# Side-chain swaps in a nanobody against a Planomonospora SH3 domain-containing protein

The surface covered by this nanobody was built mostly from strands, with some adjoining loop residues, and it mixed aliphatic side chains with polar and charged ones. It belonged to an SH3 domain-containing protein from Planomonospora.

Target sequence: MIFKRLAGTFTAAAIASGGFVALGTAATPAHAETVCAYKVRNVPSGNYLNVRRKPKKTSKVVDQIDPRYAVLGQCKLATANWRAVQGHKTITTGYVHKRYLKKVLKITR

Starting nanobody: QLQLVESGGGLVQAGGSMRLSCAASRSIYFDMMGWHRQAPGKQRELVAKIDILGTGYADSVKGRFTISRDNTKNTVYLQMNSLKVEDTAVYYCAAANIAEPRDYWGQGTQVTVSS

Computed backbone of the complex, before any changes:
């Protein structure tokens, strides 16, 4: 089994404000958002699926997915072959190749 | 922008129970929410996680801790039962949002378990 502990299981994040309104803002509506659930495929038994920082194979691994459990991801691909997903080990978002995922459910709120 | 505020920490005797709360400033329906802890001199570790697909726990707390959420209050809870001295740590709430690849963290709440 290939299992690698990431340096720094979490980023001790300073608050990042990527164009959002400041502190104290009431909850934004989530009703316009959709998310998809995926089963993992094409990962050998006993291995984890790597989650990458950027949508390419050479990008650094930032999280891992346990193939026994479903994973949440964006319903649209981020690039031609890469999907944004939530990782399982450190709750970090990143990218996996679409060949490792099979859509099983679309969730709209 | 997401703000996370933990509460409910404090001093408790071993064998006791405590519930932590993490209030979010917006809906967390699609987020993966997690509780992490960091004891003095130790690395921060994921204790429990929850999203719309289910929950997960570290082996050291399985059967004793329960993560849950109330989407109408945008709040995540960690119910901690059968507390041990080694559960003493600062507990942090964290969120990952699938619509935007970024992490959010609370400021932490101290839990101290006395023997």
């Amino acid at each position: 089994m290939i299992f690698k502990r990431l340096a720094g299981t979490f980023t001790a994040a300073a608050i990042a404000s990527g164009g959002f309104v400041a502190l104290g803002t009431a909850a934004t509506p989530a009703h316009a958002e959709t998310v998809c659930a995926y089963k993992v495929r094409n990962v050998p038994s006993g291995n984890y699926l790597n989650v990458r920082r950027k949508p390419k194979k050479t990008s650094k691994v930032v999280d891992q997915i346990d193939p026994r459990y479903a994973v949440l991801g964006q319903c649209k691909l981020a690039t031609a072959n890469w999907r944004a997903v939530q990782g399982h080990k450190t709750i970090t978002t990143g990218y996996v190749h679409k060949r490792y995922l099979k859509k099983v459910l679309k969730i709209t709120r | 922008q997401l703000q996370l505020v933990e509460s409910g920490g404090g001093l408790v005797q071993a064998g006791g129970s405590m519930r932590l709360s993490c209030a979010a400033s917006r809906s967390i329906y699609f987020d993966m929410m997690g509780w992490h802890r960091q004891a003095p001199g130790k690395q921060r570790e994921l204790v429990a996680k929850i999203d719309i697909l289910g929950t997960g726990y570290a082996d050291s707390v399985k059967g004793r801790f329960t993560i849950s959420r109330d989407n109408t209050k945008n709040t995540v809870y960690l119910q901690m039962n059968s507390l041990k001295v080694e559960d003493t740590a600062v507990y942090y709430c964290a969120a990952a949002n699938i619509a935007e690849p970024r992490d959010y963290w609370g400021q932490g709440t101290q839990v101290t378990v006395s023997s």

Every structure and binding effect described here was computed rather than measured. Numbering runs sequentially along each chain, not by an antibody scheme. Each mutant was built on and compared with the current lead, initially the starting nanobody.

## 1. Leu53Thr

Leu53Thr, in CDR2, reduced predicted binding. The leucine had rested on a hydrophobic patch formed by target Ala37, Ala70, Val71 and Leu72. The mutant could not be placed reliably, perhaps because threonine was too short and polar to cover that patch.

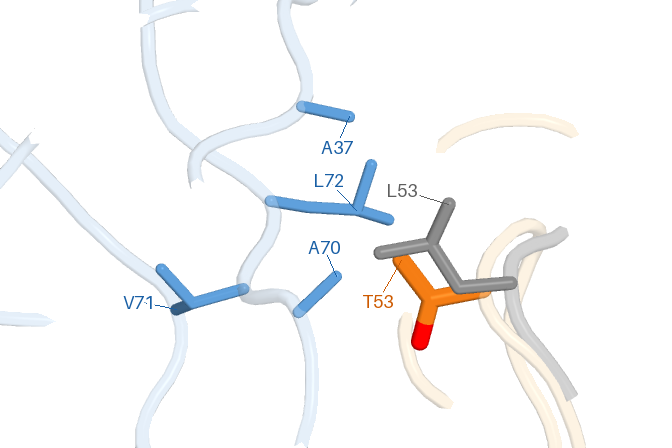
Leu53Thr beside target Ala37, Ala70, Val71 and Leu72, with the old side chain gray, the new one orange and target residues blue. Here and below, any dashes link polar atoms that lie close in one sampled model; only those that persist from model to model count as bonds in the text.

## 2. Leu53Tyr

Leu53Tyr underperformed in silico. Tyrosine offered plenty of nonpolar surface, yet no dependable binding geometry emerged. Its rigid ring may have fitted the aliphatic patch less well than leucine did.

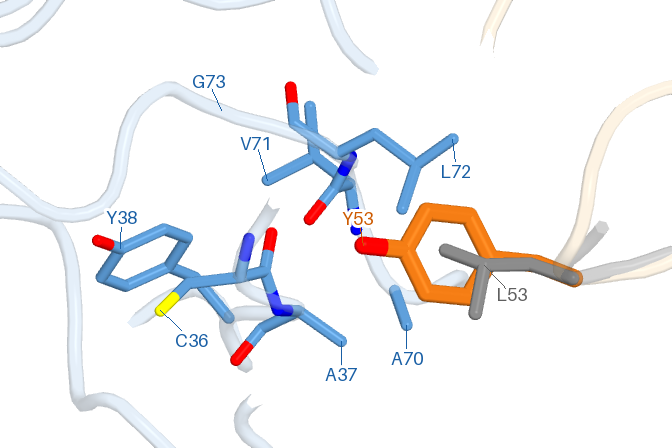
Leu53Tyr near target Ala37, Tyr38, Val71 and Leu72.

## 3. Tyr29Ile

Tyr29Ile, in CDR1, was expected to reduce affinity. Tyrosine had lain against target Arg109, and the mutant's placement was uncertain. An aromatic face can interact favorably with arginine's charged group, which isoleucine probably could not reproduce.

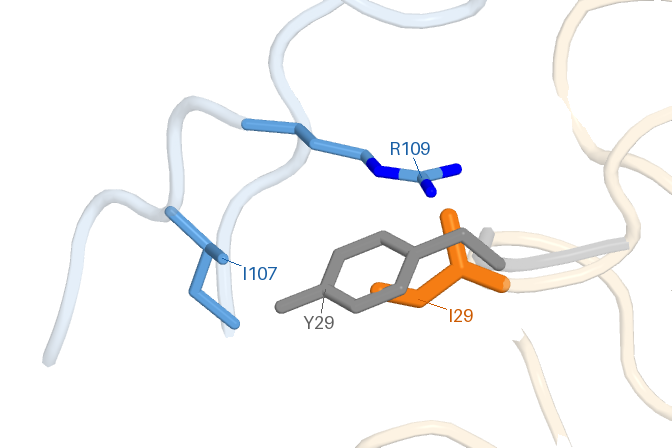
Tyr29Ile with target Ile107 and Arg109.

## 4. Leu53Asp

Leu53Asp was predicted to be deleterious. No trustworthy complex was obtained, but burying a carboxylate against target Val71 and Leu72 would likely cost hydration without supplying a charged partner.

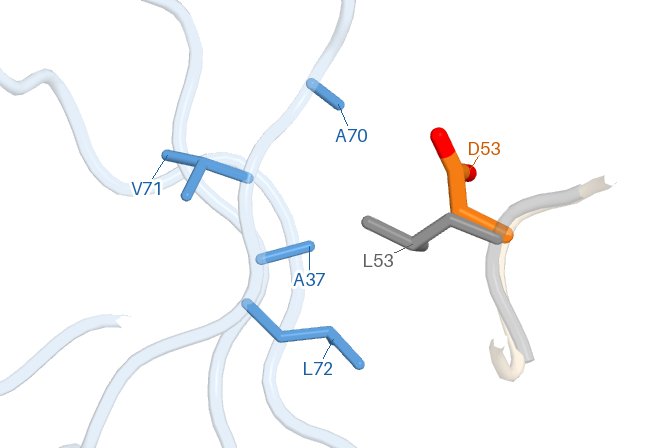
Leu53Asp beside target Ala37, Ala70, Val71 and Leu72.

## 5. Phe30Arg

With Phe30Arg in CDR1, predicted binding fell sharply. The phenyl ring had contacted target Glu33, Val35, Ile107 and Arg109, whereas the mutant had no well-defined placement. Arginine might have paired with the glutamate, but presumably suited the hydrophobic residues and nearby positive charge poorly.

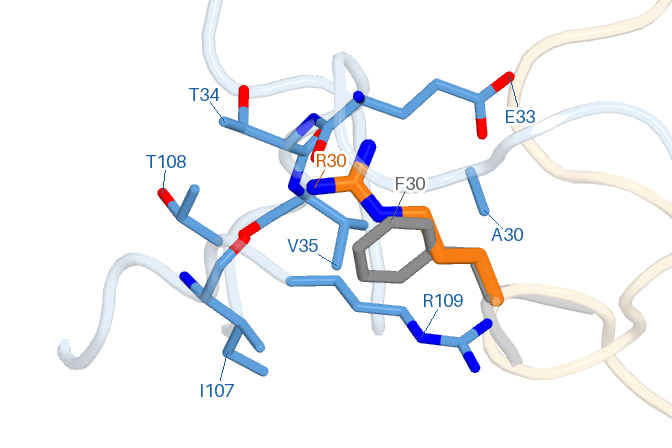
Phe30Arg among target Glu33, Val35, Ile107 and Arg109.

## 6. Phe30Tyr and Leu53Trp

Together, Phe30Tyr and Leu53Trp underperformed the current lead in silico. Both enlarged side chains already in contact with the target, so crowding was plausible. The modelled complex was unreliable, however, and neither swap could be blamed individually.

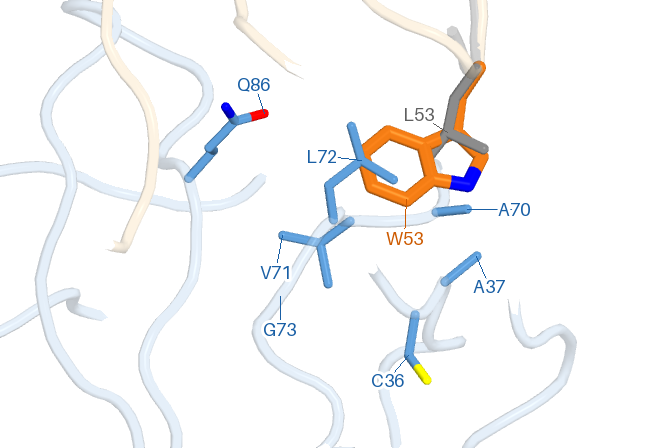
Leu53Trp near target Ala37, Val71, Leu72 and Gln86.

## 7. Arg102Leu

Arg102Leu, in CDR3, lowered predicted affinity. The arginine had only grazed target Thr93, and the mutant's binding mode was unresolved. The contacts did not explain this loss.

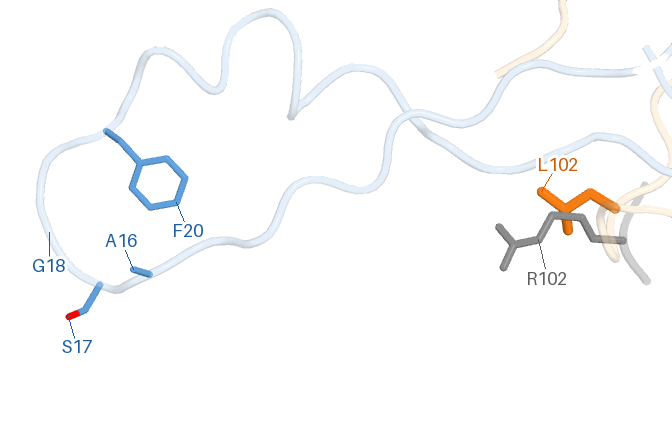
Arg102Leu with target Ala16, Ser17, Gly18 and Phe20.

## 8. Leu53Ile

Predicted binding was reduced by Leu53Ile, which gave no convincing complex. Isoleucine matches leucine in size but branches closer to the backbone, suggesting that the patch around target Val71 was sensitive to shape as well as hydrophobicity.

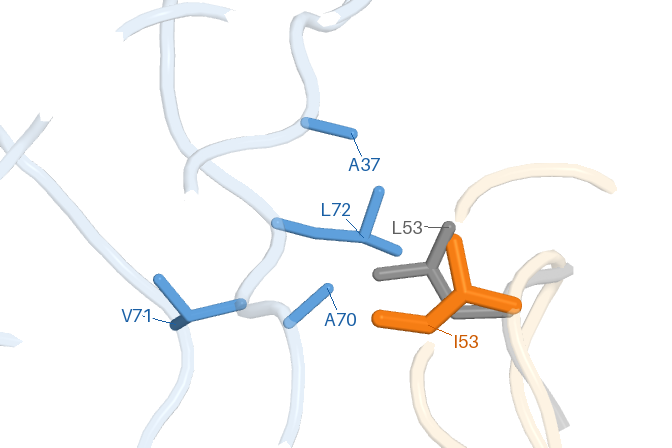
Leu53Ile beside target Ala37, Ala70, Val71 and Leu72.

## 9. Pro101Asn

Pro101Asn, in CDR3, greatly improved predicted binding and became the current lead. Proline had scarcely reached target Thr93 and Tyr95, while asparagine hydrogen-bonded to Tyr95. The nanobody also shifted, and its Asp103 came against target Thr93. Both the new bond and release from proline's backbone constraint may have contributed.

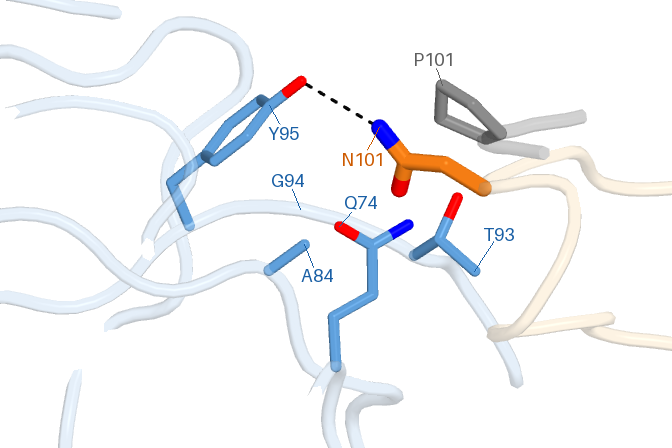
Pro101Asn near target Ala84, Thr93 and Tyr95.

## 10. Ala94Tyr

Ala94Tyr, at the base of CDR3, was predicted to be strongly deleterious. Alanine's methyl group had sat against target Ile91. The mutant could not be positioned with confidence, possibly because there was no room for a phenol ring.

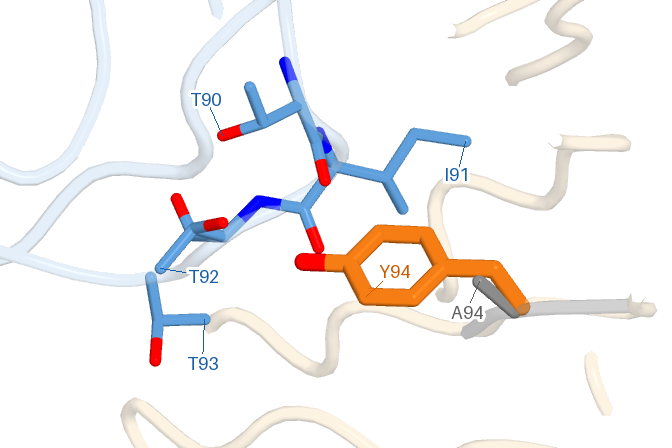
Ala94Tyr beside target Thr90, Ile91, Thr92 and Thr93.

## 11. Ile98Val

Ile98Val, in CDR3, outperformed the current lead in silico and was carried forward. Valine gave up packing with target Val35 and Gln74 but stayed against Gly73, Ala84, Val85 and Gln86, keeping its backbone hydrogen bonds to Gln74 and Gln86. The backbone of nanobody Phe30 gained a bond to target Gln86, so the smaller side chain may have let neighboring loops settle better.

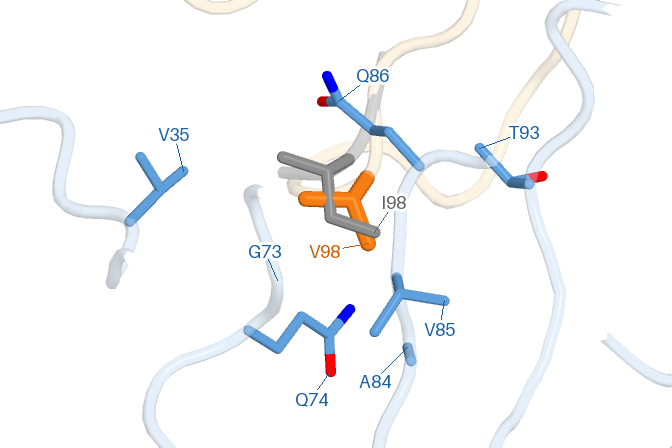
Ile98Val among target Val35, Gly73, Gln74, Ala84, Val85 and Gln86.

## 12. Asp51Asn and Asn101Phe

Asp51Asn in CDR2, combined with Asn101Phe, was expected to enhance affinity, and both swaps were kept. Asn51 retained contact with target Leu72 and added a hydrogen bond to Gln86. Phe101 traded the bond to target Tyr95 for packing across Ala84, Thr93, Gly94 and Tyr95.

Nanobody Lys49 also bonded to the backbone of target His88, and Ala96 replaced Val98 as a backbone partner of target Gln86. The gain could have come from the amide, the ring or both.

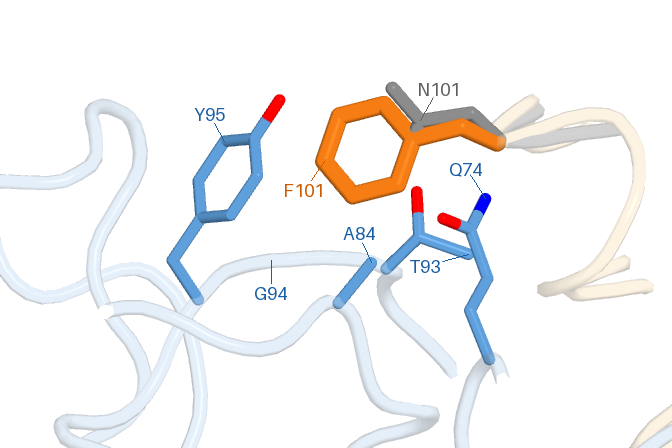
Asn101Phe beside target Ala84, Thr93, Gly94 and Tyr95.

## 13. Arg102Asn and Asp103Ser

Arg102Asn with Asp103Ser reduced predicted binding. Position 102 remained marginal to the interface. Asp103 had lain against target Thr92 and Thr93, hydrogen-bonding to the latter's backbone and side chain, whereas serine merely brushed Ile91 and Thr92. Nanobody Asn51 also lost contact with target Leu72. The missing aspartate bonds were a plausible cause, though this pair did not isolate it.

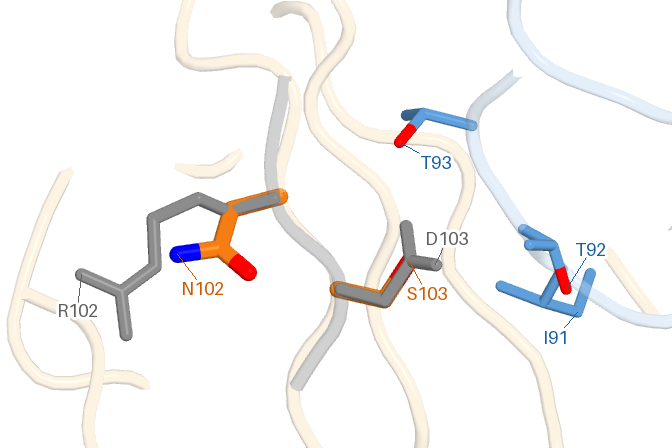
Arg102Asn and Asp103Ser near target Ile91, Thr92 and Thr93.

## 14. Ala96His

Ala96His, in CDR3, underperformed by a wide margin in silico. Histidine kept the backbone bond to target Gln86 and added a bond to the backbone of Ile91, but lost contact with Thr92.

The nanobody moved, bringing its Lys49 against target Ile91 and bonding its Ala99 backbone to target Gln74. Meanwhile, its Phe30 lost the bond to target Gln86, and its His36 and Ala94 left target Thr90 and Ile91, respectively. Accommodating the ring apparently cost more than the new contacts returned.

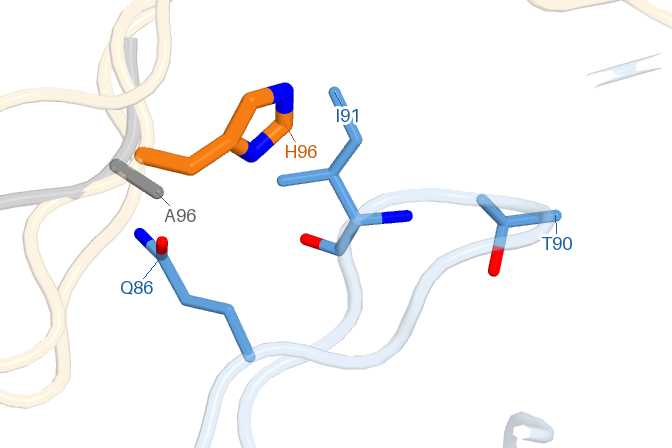
Ala96His with target Gln86, Thr90 and Ile91.

## 15. Phe101Arg

Phe101Arg left predicted binding essentially unchanged, so phenylalanine stayed. Arginine kept contact with target Tyr95 and exchanged Ala84, Thr93 and Gly94 for Gln74, which also bonded to the backbone of nanobody Ala99. These gains and losses seemed to balance.

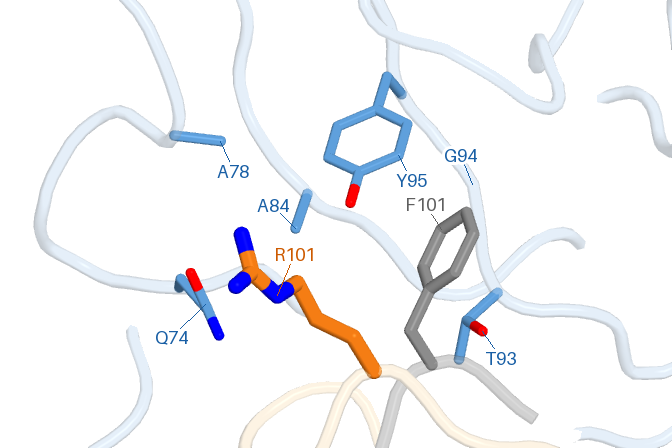
Phe101Arg near target Gln74, Ala84, Thr93 and Tyr95.

## 16. Leu53Glu

Leu53Glu was expected to weaken binding. Of the target's hydrophobic patch, glutamate touched only Ala70, consistent with charge being unwelcome there. The nanobody shifted: its Asn97 bonded to target Glu33 and its Val98 reached target Val35, but its Ser27, Asn51 and Ile52 lost their respective contacts with target Arg109, Leu72 and Ile107.

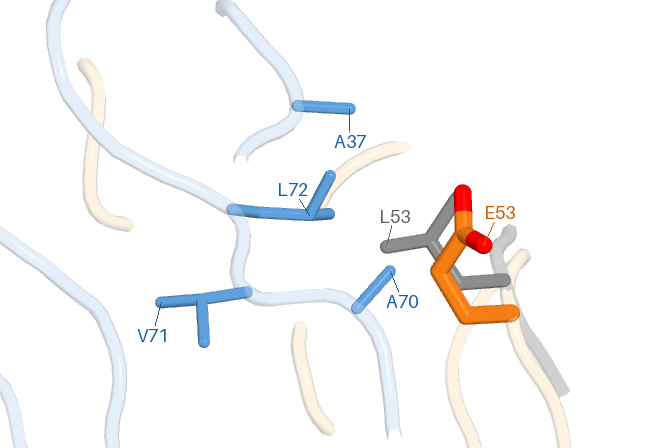
Leu53Glu beside target Ala37, Ala70, Val71 and Leu72.

## 17. Ala94Ile

Ala94Ile was predicted to be neutral and was not retained. Like alanine, isoleucine rested on target Ile91. Nanobody Lys49 and Val98 gained contact with target Ile91 and Val35, respectively, while nanobody Ala96 left target Thr92. The site appeared to accept some aliphatic bulk without rewarding it.

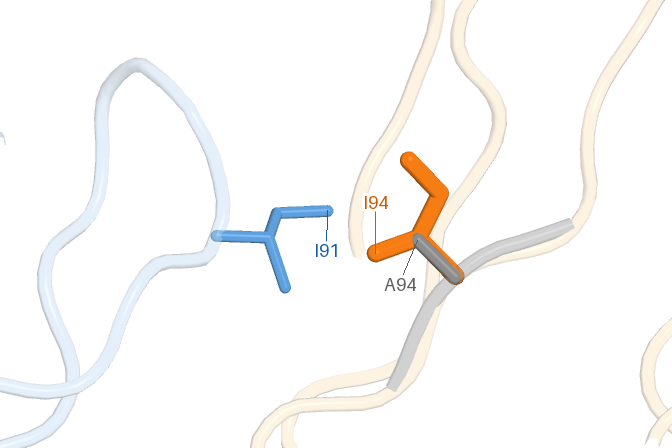
Ala94Ile next to target Ile91.

## 18. Asp103Thr

Asp103Thr reduced predicted affinity. Threonine only skimmed target Ile91, Thr92 and Thr93, without aspartate's hydrogen bonds. Nanobody His36, Asn51 and Ala96 also lost packing against target Thr90, Leu72 and Thr92, respectively. This single swap supported the idea that a short hydroxyl side chain could not replace the carboxylate.

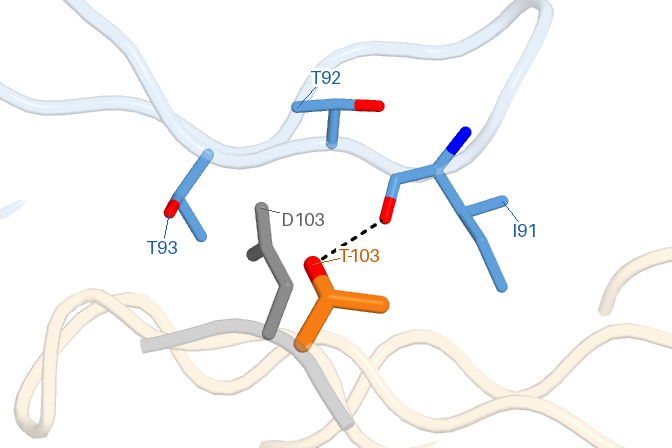
Asp103Thr near target Ile91, Thr92 and Thr93.

## The overall lead and what the target wants

The best design was mutant 12, carrying Asp51Asn, Ile98Val and Pro101Phe relative to the start. It far outperformed the starting nanobody in silico, and its interface was predicted with confidence.

Final nanobody: QLQLVESGGGLVQAGGSMRLSCAASRSIYFDMMGWHRQAPGKQRELVAKINILGTGYADSVKGRFTISRDNTKNTVYLQMNSLKVEDTAVYYCAAANVAEFRDYWGQGTQVTVSS

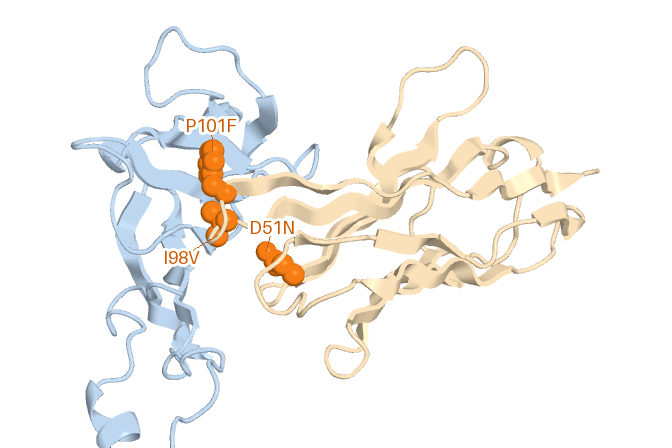
The whole final complex, with the target pale blue, the nanobody pale orange and its changed side chains Asn51, Val98 and Phe101 as orange spheres.

The predictions favored closely fitted nonpolar side chains on the nanobody: leucine at 53 for the patch around target Val71, aromatics at 29 and 30 near target Arg109, and valine over isoleucine at 98. Position 101 was more permissive, with asparagine well ahead of proline and, in a later background, phenylalanine and arginine comparable.

Among polar contacts, they favored keeping Asp103 bonded to target Thr93. The best model also surrounded target Gln86 with hydrogen bonds from nanobody Asn51 and the backbones of Phe30 and Ala96, although Asp51Asn was never tested alone. Beside target Ile91, they preferred alanine at nanobody position 96 and alanine or isoleucine at 94.

The largest predicted penalties came from arginine at 30, tyrosine at 94 and histidine at 96. The models also argued against every tested replacement of Leu53 or Asp103, and against leucine at 102 despite that position's slight contact with the target.